Designing a minibinder against a retroviral RNase H domain

The target was the RNase H type-1 domain of the Gag-Pol polyprotein from Xenotropic MuLV-related virus.

Target sequence: PDADYTWYTDGSSFLQEGQRRAGAAVTTETEVIWARALPAGTSAQRAELIALTQALKMAEGKKLNVYTDSRYAFATAHVHGEIYRRRGLLTSEGREIKNKNEILALLKALFLPKRLSIIHCPGHQKGNSAEARGNRMADQAAREAAM

Starting binder sequence: ERWRLTIDFEEAKWTLERDGEEVDELERLEVAYRGIEGIIEELESFGDEEARELIRMYRRFLRVVEREMRRLQ

Predicted starting complex, target first:
């Protein structure tokens, strides 16, 4: 096998009794690796970025295959890859951006795994493939964490 | 459809694939262009100075992407 971990991420954000609740999770097909409630008001897109970023952090120094059903999170990672490719891989001395937002956190985390594959598949699939089971597991964990 | 972004620092490999096929450079840039637009749209909702600074950075990169796309056409 060419990866140390194969993980599934998901973020959830929904209205419950007038409050926006949010959660994020990283799972295998069968186990929750990490799940957390996120601050009230966290959007679905931010929750997805948080989940992906957390998976990258936990795989520091390892080979990771990570799945997301978020086109936004996937696109964000790709954009940052293109920025980095065109500015050199090793020695960016640009001005440090000091705010801590989820986009910047993802940028920094992309370089933590030794090797990274981020895979986008549609979510909420009904089949019994590993990807469908993993996505359902992550979705359930994120929703439960948000409650 | 399935998309895969691979970053392997040991092999100096940085690839984008759709359904198992590596996309060409023009398509890589088109995907990046749309991604930057989405990021900027999200940042505009925040309204603070840090968000505006990031938007300026992404708009500069968008112009780079546009120039490269024209070169490849």
């Amino acid at each position: 096998p060419d990866a140390d971990y194969t993980w599934y991420t998901d973020g959830s954000s929904f209205l419950q009794e007038g409050q926006r609740r949010a959660g994020a999770a990283v799972t295998t097909e069968t186990e929750v690796i990490w799940a957390r409630a996120l601050p009230a008001g966290t959007s679905a897109q931010r929750a997805e970025l948080i989940a992906l970023t957390q998976a990258l952090k936990m795989a520091e120094g390892k080979k990771l295959n990570v799945y997301t059903d978020s086109r936004y999170a996937f696109a964000t990672a790709h954009v940052h890859g293109e920025i980095y490719r065109r500015r050199g891989l090793l020695t960016s001395e640009g001005r440090e951006i000091k705010n801590k937002n989820e986009i910047l956190a993802l940028l920094k985390a992309l370089f933590l795994p030794k090797r990274l594959s981020i895979i986008h598949c549609p979510g909420h699939q009904k089949g019994n493939s590993a990807e469908a089971r993993g996505n359902r597991m992550a979705d359930q964990a994120a929703r439960e964490a948000a409650m | 459809e399935r998309w895969r972004l691979t970053i392997d620092f040991e092999e100096a490999k940085w690839t984008l694939e759709r359904d198992g096929e590596e996309v060409d450079e023009l398509e890589r840039l088109e995907v990046a262009y749309r991604g930057i637009e989405g990021i900027i749209e999200e940042l505009e909702s925040f309204g603070d100075e840090e968000a505006r600074e990031l938007i300026r950075m992404y708009r500069r990169f968008l112009r780079v992407v546009e120039r490269e796309m024209r070169r490849l056409q």

All structures and binding effects described here were predicted by computation, and none was measured.

Round 1 introduced G35E in the binder's first helix, an edit predicted to boost binding. Glycine had only grazed target A75 and V79, whereas glutamate packed against target A75 and H78 and hydrogen-bonded to H78. The side chain probably filled vacant space while giving the histidine a polar partner. Binder F9 also gained a backbone hydrogen bond to target K114. G35E was carried forward.

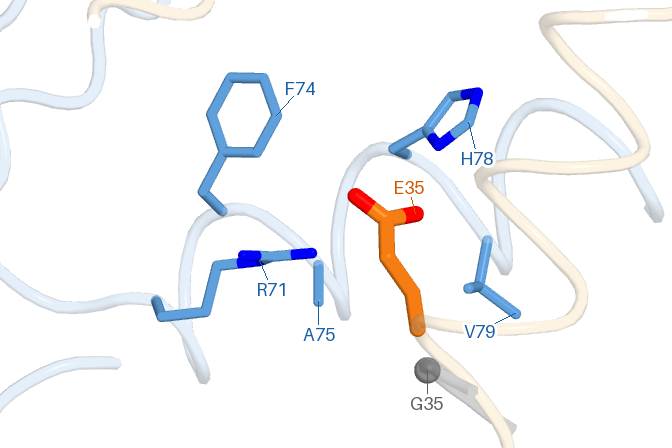
G35E is shown with target R71, A75, H78 and V79, with the old side chain gray, the new one orange and target residues blue. Throughout, dashed lines are the polar contacts of just the one model drawn; the description keeps to bonds found in a majority of the models.

Round 2 combined I7L/E10D/I36Y/E68Q, which scored far below the best design so far and was dropped. In the binder's second helix, neutral Q68 lost the salt bridge that glutamate had made with target R86, and binder F9 lost its backbone bond to target K114. New contacts from binder L7 to target L110 and from binder Y36 to the backbone of target A75 evidently did not compensate, though no single edit could be blamed.

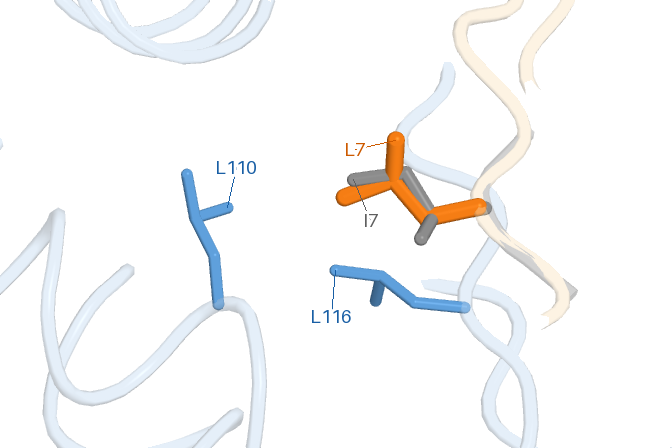
I7L is shown with target L110 and L116.

Round 3 tried I7Y/L29Y/A32Q/F61K, and the calculation disfavored it. In the second helix, F61 had rested against target V79, H80, I83 and L90; lysine kept only V79 and I83, perhaps because a flexible, charged chain covers this largely nonpolar patch poorly. Binder Y7 and Q32 gained hydrogen bonds, but position 29 lost touch with target R86 and the backbone bond to target K114 disappeared again. The edits were discarded.

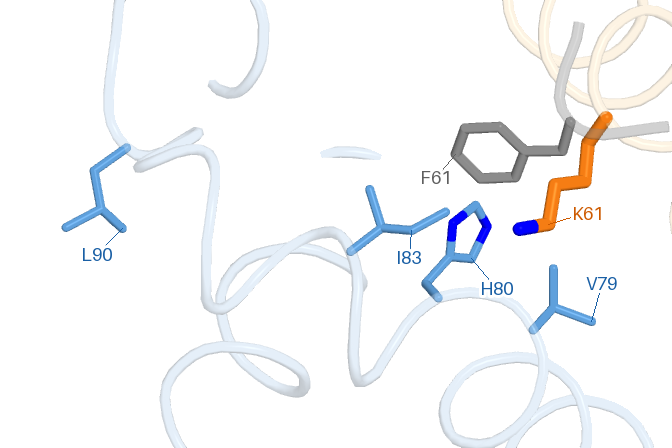
F61K is shown with target V79, H80, I83 and L90.

Round 4 made D8E/W14L, which scored above the best design so far. Position 8, on the first strand, lay against target R115 with either acid. On the second strand, leucine retained tryptophan's contacts with target G81 and R85 and exchanged target F111 for E82. A smaller hydrophobic residue may fit better against this target helix, although the edits were not separated. Both were kept.

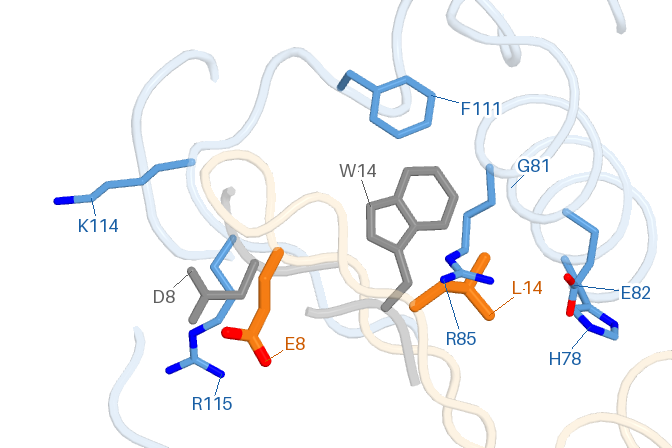
W14L and D8E are shown with target G81, E82, R85, F111 and R115.

In round 5, E42Y/F61Y left predicted binding about the same and was not adopted. Y42, in the first helix, preserved packing with target Q45 and Y72 and added a hydrogen bond to target S43. Binder Y61 stayed on target I83 while trading E82 for H80. Packing lost at binder I39 and L43 may have offset any gain.

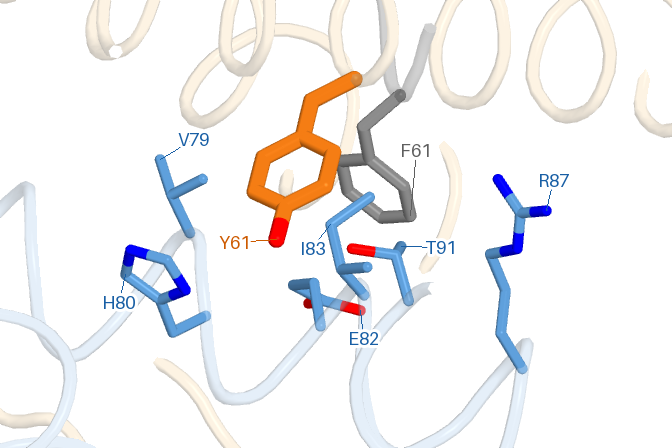
F61Y is shown with target V79, H80, E82 and I83.

Round 6 tested E11K, which scored level with the best design so far. Neither side chain at this binder loop position made lasting contact with the target, which probably explains why reversing the charge mattered so little. E11 stayed.

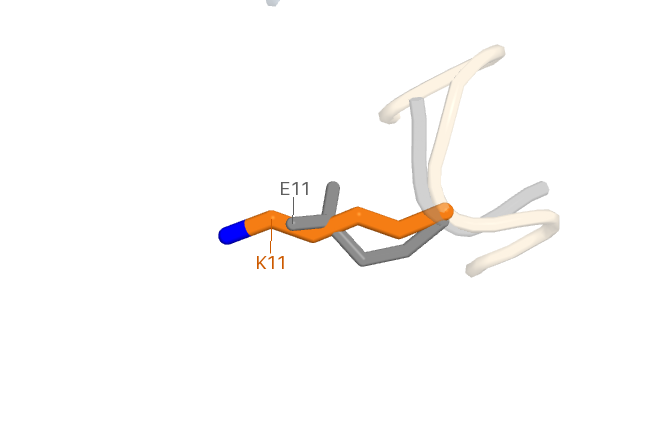
E11K is shown, with no target residue near enough to draw.

Round 7 brought W3D/E25D/E42Y/M57H, predicted to diminish binding sharply. The binder could not be placed reliably, so its new contacts were unknown. Previously, W3 on the first strand had packed against target F74 while pairing its backbone with target H120. A small, charged aspartate would plausibly replace that aromatic packing poorly, and shortening binder E25 might disturb its salt bridge to target R86. The cause remained unresolved, and the set was rejected.

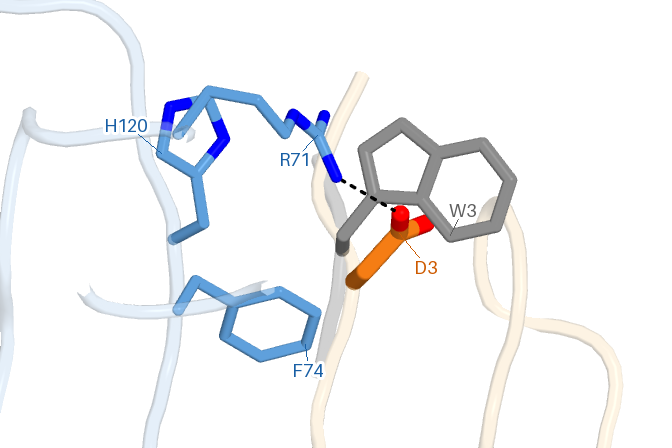
W3D is shown with target R71, F74 and H120.

Round 8 applied I7Y/F9P/L14W/F61L, which the calculation strongly disfavored. Proline, in the loop after the first strand, lost phenylalanine's packing with target F111 and its backbone bond to target K114. Because proline lacks an amide hydrogen, it may have cut the strand pairing short. The bulkier W14 also gave up target E82 and R85, and L61 removed an aromatic ring from beside target I83, so several edits could have contributed. None was kept.

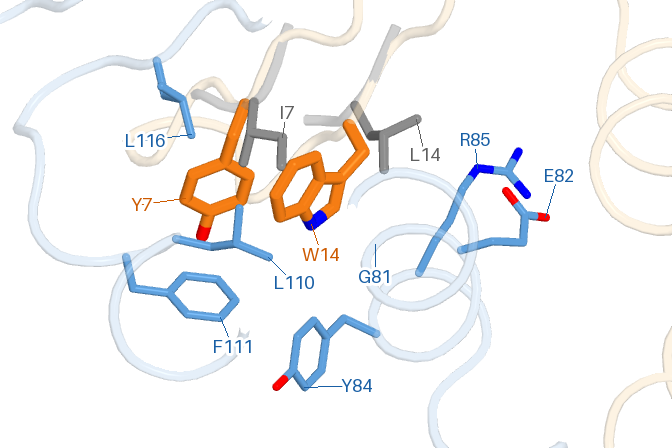
L14W and I7Y are shown with target G81, L110, F111 and L116.

Round 9 paired R2Y/E50Q, with little effect on predicted binding. Near the binder's N terminus, tyrosine replaced arginine's salt bridge to target E131 with hydrogen bonds to target Q125 and E131. In the second helix, Q50 hydrogen-bonded to target N101, which glutamate had scarcely reached. These polar exchanges apparently balanced out, and the pair was set aside.

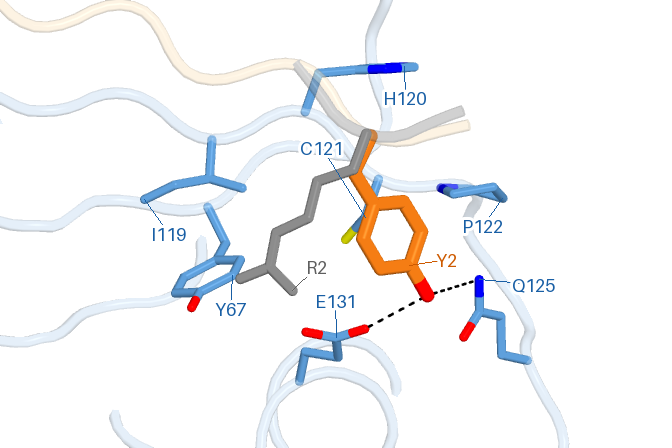
R2Y is shown with target C121, P122, Q125 and E131.

In round 10, L14W/E21V/E35G/E42D scored far below the best design so far. Returning binder position 35 to glycine erased a salt bridge with target R71 and the packing and hydrogen bond at target H78. W14 regained target F111 but lost E82, binder D42 formed a salt bridge with target R46, and loop position 21 remained out of contact. Undoing G35E and W14L was the likeliest cause, given the earlier rounds. The set was dropped.

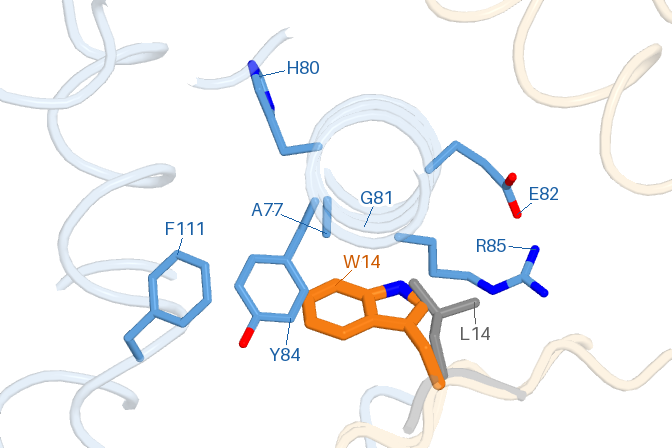
L14W is shown with target G81, Y84, R85 and F111.

Round 11 tried A12G/E68D, which the calculation neither favored nor disfavored. Position 12, on the second strand, only brushed target R85 either way. Binder D68 gained a salt bridge with target R86 while binder E25 lost its own, suggesting that the arginine merely changed partners. Neither edit was retained.

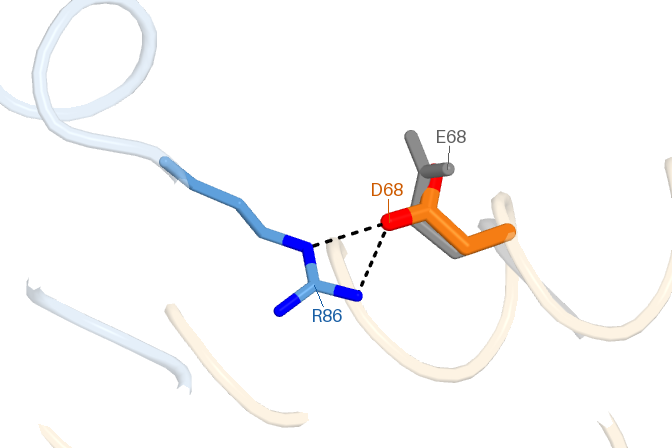
E68D is shown with target R86.

Round 12 introduced F9K/L43Y/F61Y/R67E, predicted to boost binding slightly. K9 gave up packing with target F111 but preserved the backbone bond to target K114. In the first helix, Y43 exchanged leucine's contact with target I103 for packing and a hydrogen bond with target Y72, a combination suited to a ring bearing a hydroxyl. Binder Y61 covered target V79, H80 and I83, and R67E removed a positive charge from beside target R87, possibly easing repulsion. The small gain could not be assigned to one edit, and all were carried forward.

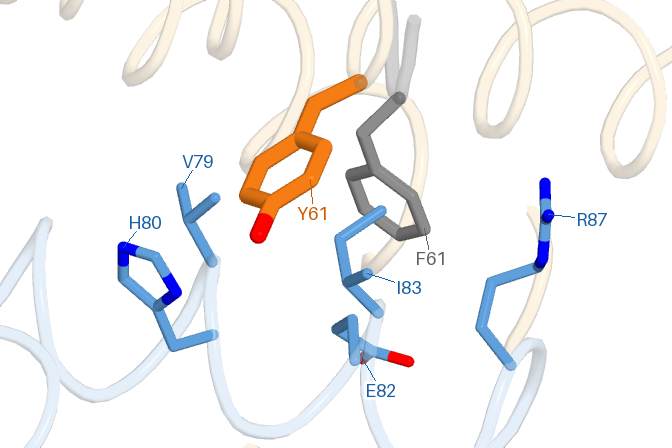
F61Y is shown with target V79, H80, I83 and R87.

Round 13 made V64I in the second helix and scored about even with the best design so far. Isoleucine kept valine's contact with target I83 and also reached target R87, but the extra carbon seemingly added little. Valine remained.

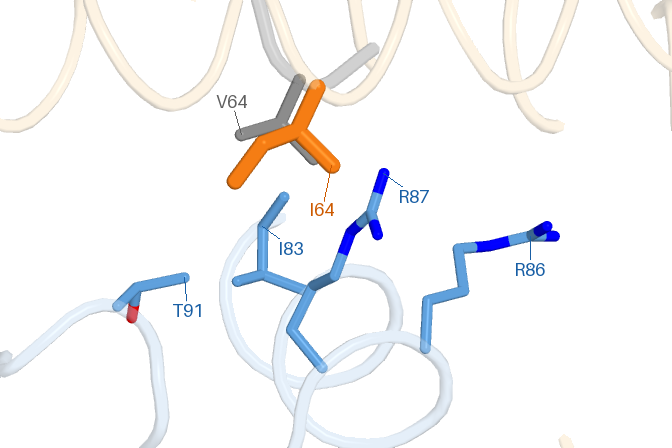
V64I is shown with target I83 and R87.

In round 14, I39M/E68D left predicted binding essentially unchanged. In the first helix, methionine lay against target V79 instead of Y72 and A75. Binder D68 kept the salt bridge to target R86 and added one to R87, while binder E35 lost its bridge to target R71. Gains and losses may have cancelled, and the pair was not kept.

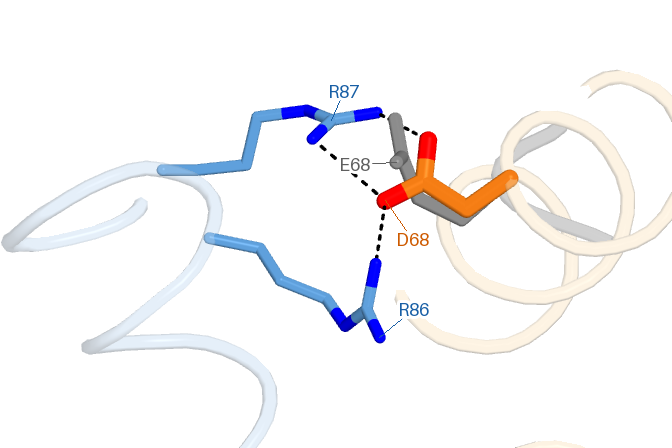
E68D is shown with target R86 and R87.

Round 15 tested L5F, and the calculation showed no clear preference. Both residues, midway along the first strand, packed against target F74, A77 and H78 and paired backbones with target I118. Leucine apparently supplied enough hydrophobic surface already, and it stayed.

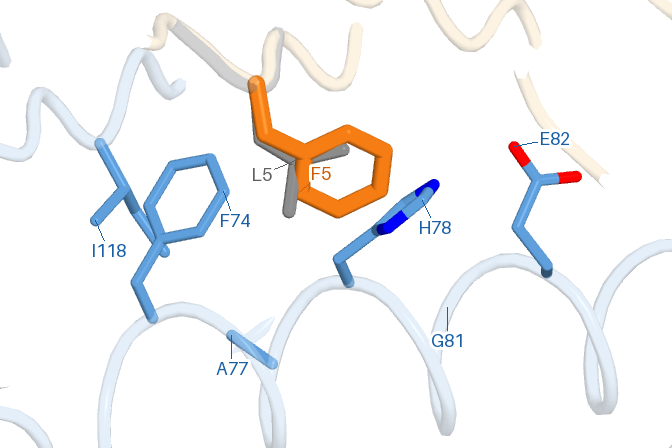
L5F is shown with target F74, A77, H78 and I118.

Round 16 tried W3Y, which scored on a par with the best design so far. Tyrosine preserved both the packing against target F74 and the backbone bond to target H120, suggesting that either aromatic residue could serve. W3 was retained.

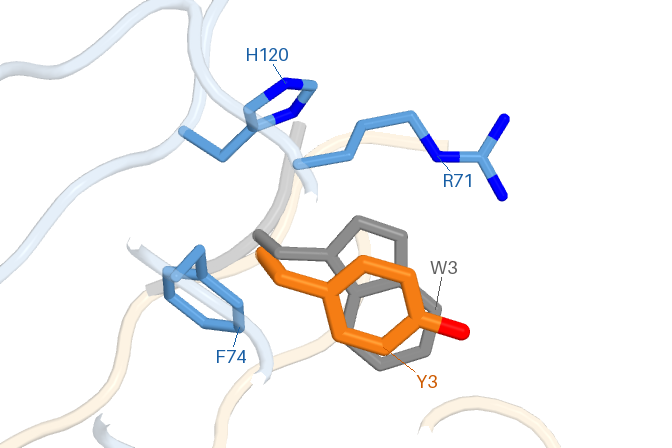
W3Y is shown with target R71, F74 and H120.

Round 17 combined E1Y/K9F, which made no appreciable difference to predicted binding and was not adopted. The binder's first residue hardly met the target in either form. F9, like lysine, lay against target K114 and bonded to its backbone, so the main chain seemed to matter more here than the side chain.

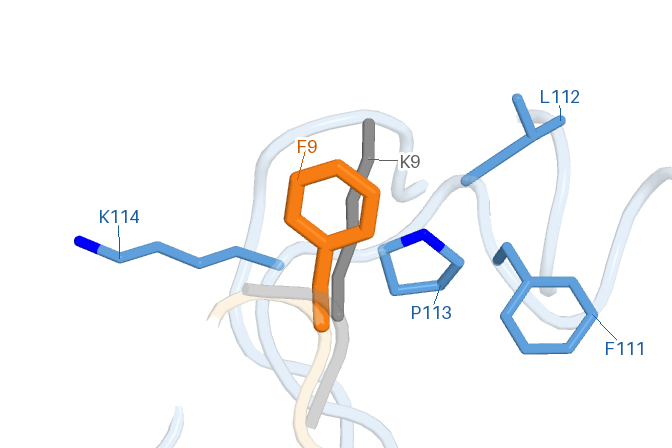
K9F is shown with target F111, P113 and K114.

The best design overall came from round 12 and carried D8E/F9K/W14L/G35E/L43Y/F61Y/R67E. It scored far above the starting design, and its interface was predicted with confidence.

Final binder sequence: ERWRLTIEKEEAKLTLERDGEEVDELERLEVAYREIEGIIEEYESFGDEEARELIRMYRRYLRVVEEEMRRLQ

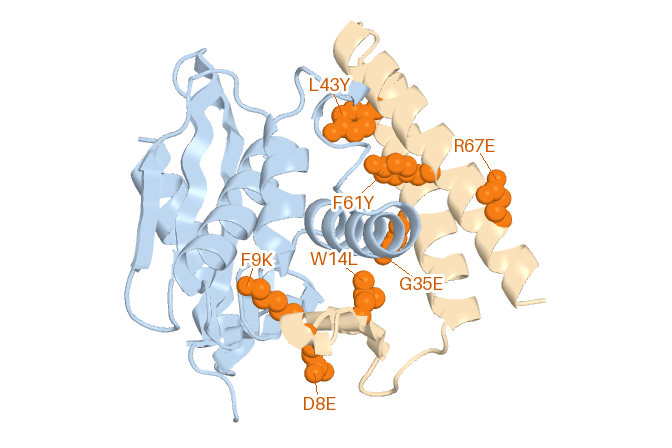
The final complex is shown with the target pale blue, the binder pale orange and the side chains changed from the start as orange spheres.

The predictions favored a binder whose positions 3, 5, 7 and 9 paired backbones with target H120, I118, L116 and K114. Along that edge, binder position 3 accepted tryptophan or tyrosine, position 5 leucine or phenylalanine, and position 9 lysine or phenylalanine. Isoleucine was the safest choice at 7, since every set that replaced it scored lower and lost the backbone bond to target K114.

Against the target's helices, the clearest predicted preference was for glutamate at binder position 35, facing target R71, A75 and H78. Combined edits gave less direct support for leucine at binder position 14, tyrosine at 43, an aromatic ring at 61, and acidic residues at 67 and 68 near target R86 and R87. The calculations argued against glycine at binder position 35 and, with the caution that these came alongside other edits, against aspartate at 3, proline at 9, tryptophan at 14, and lysine or leucine at 61.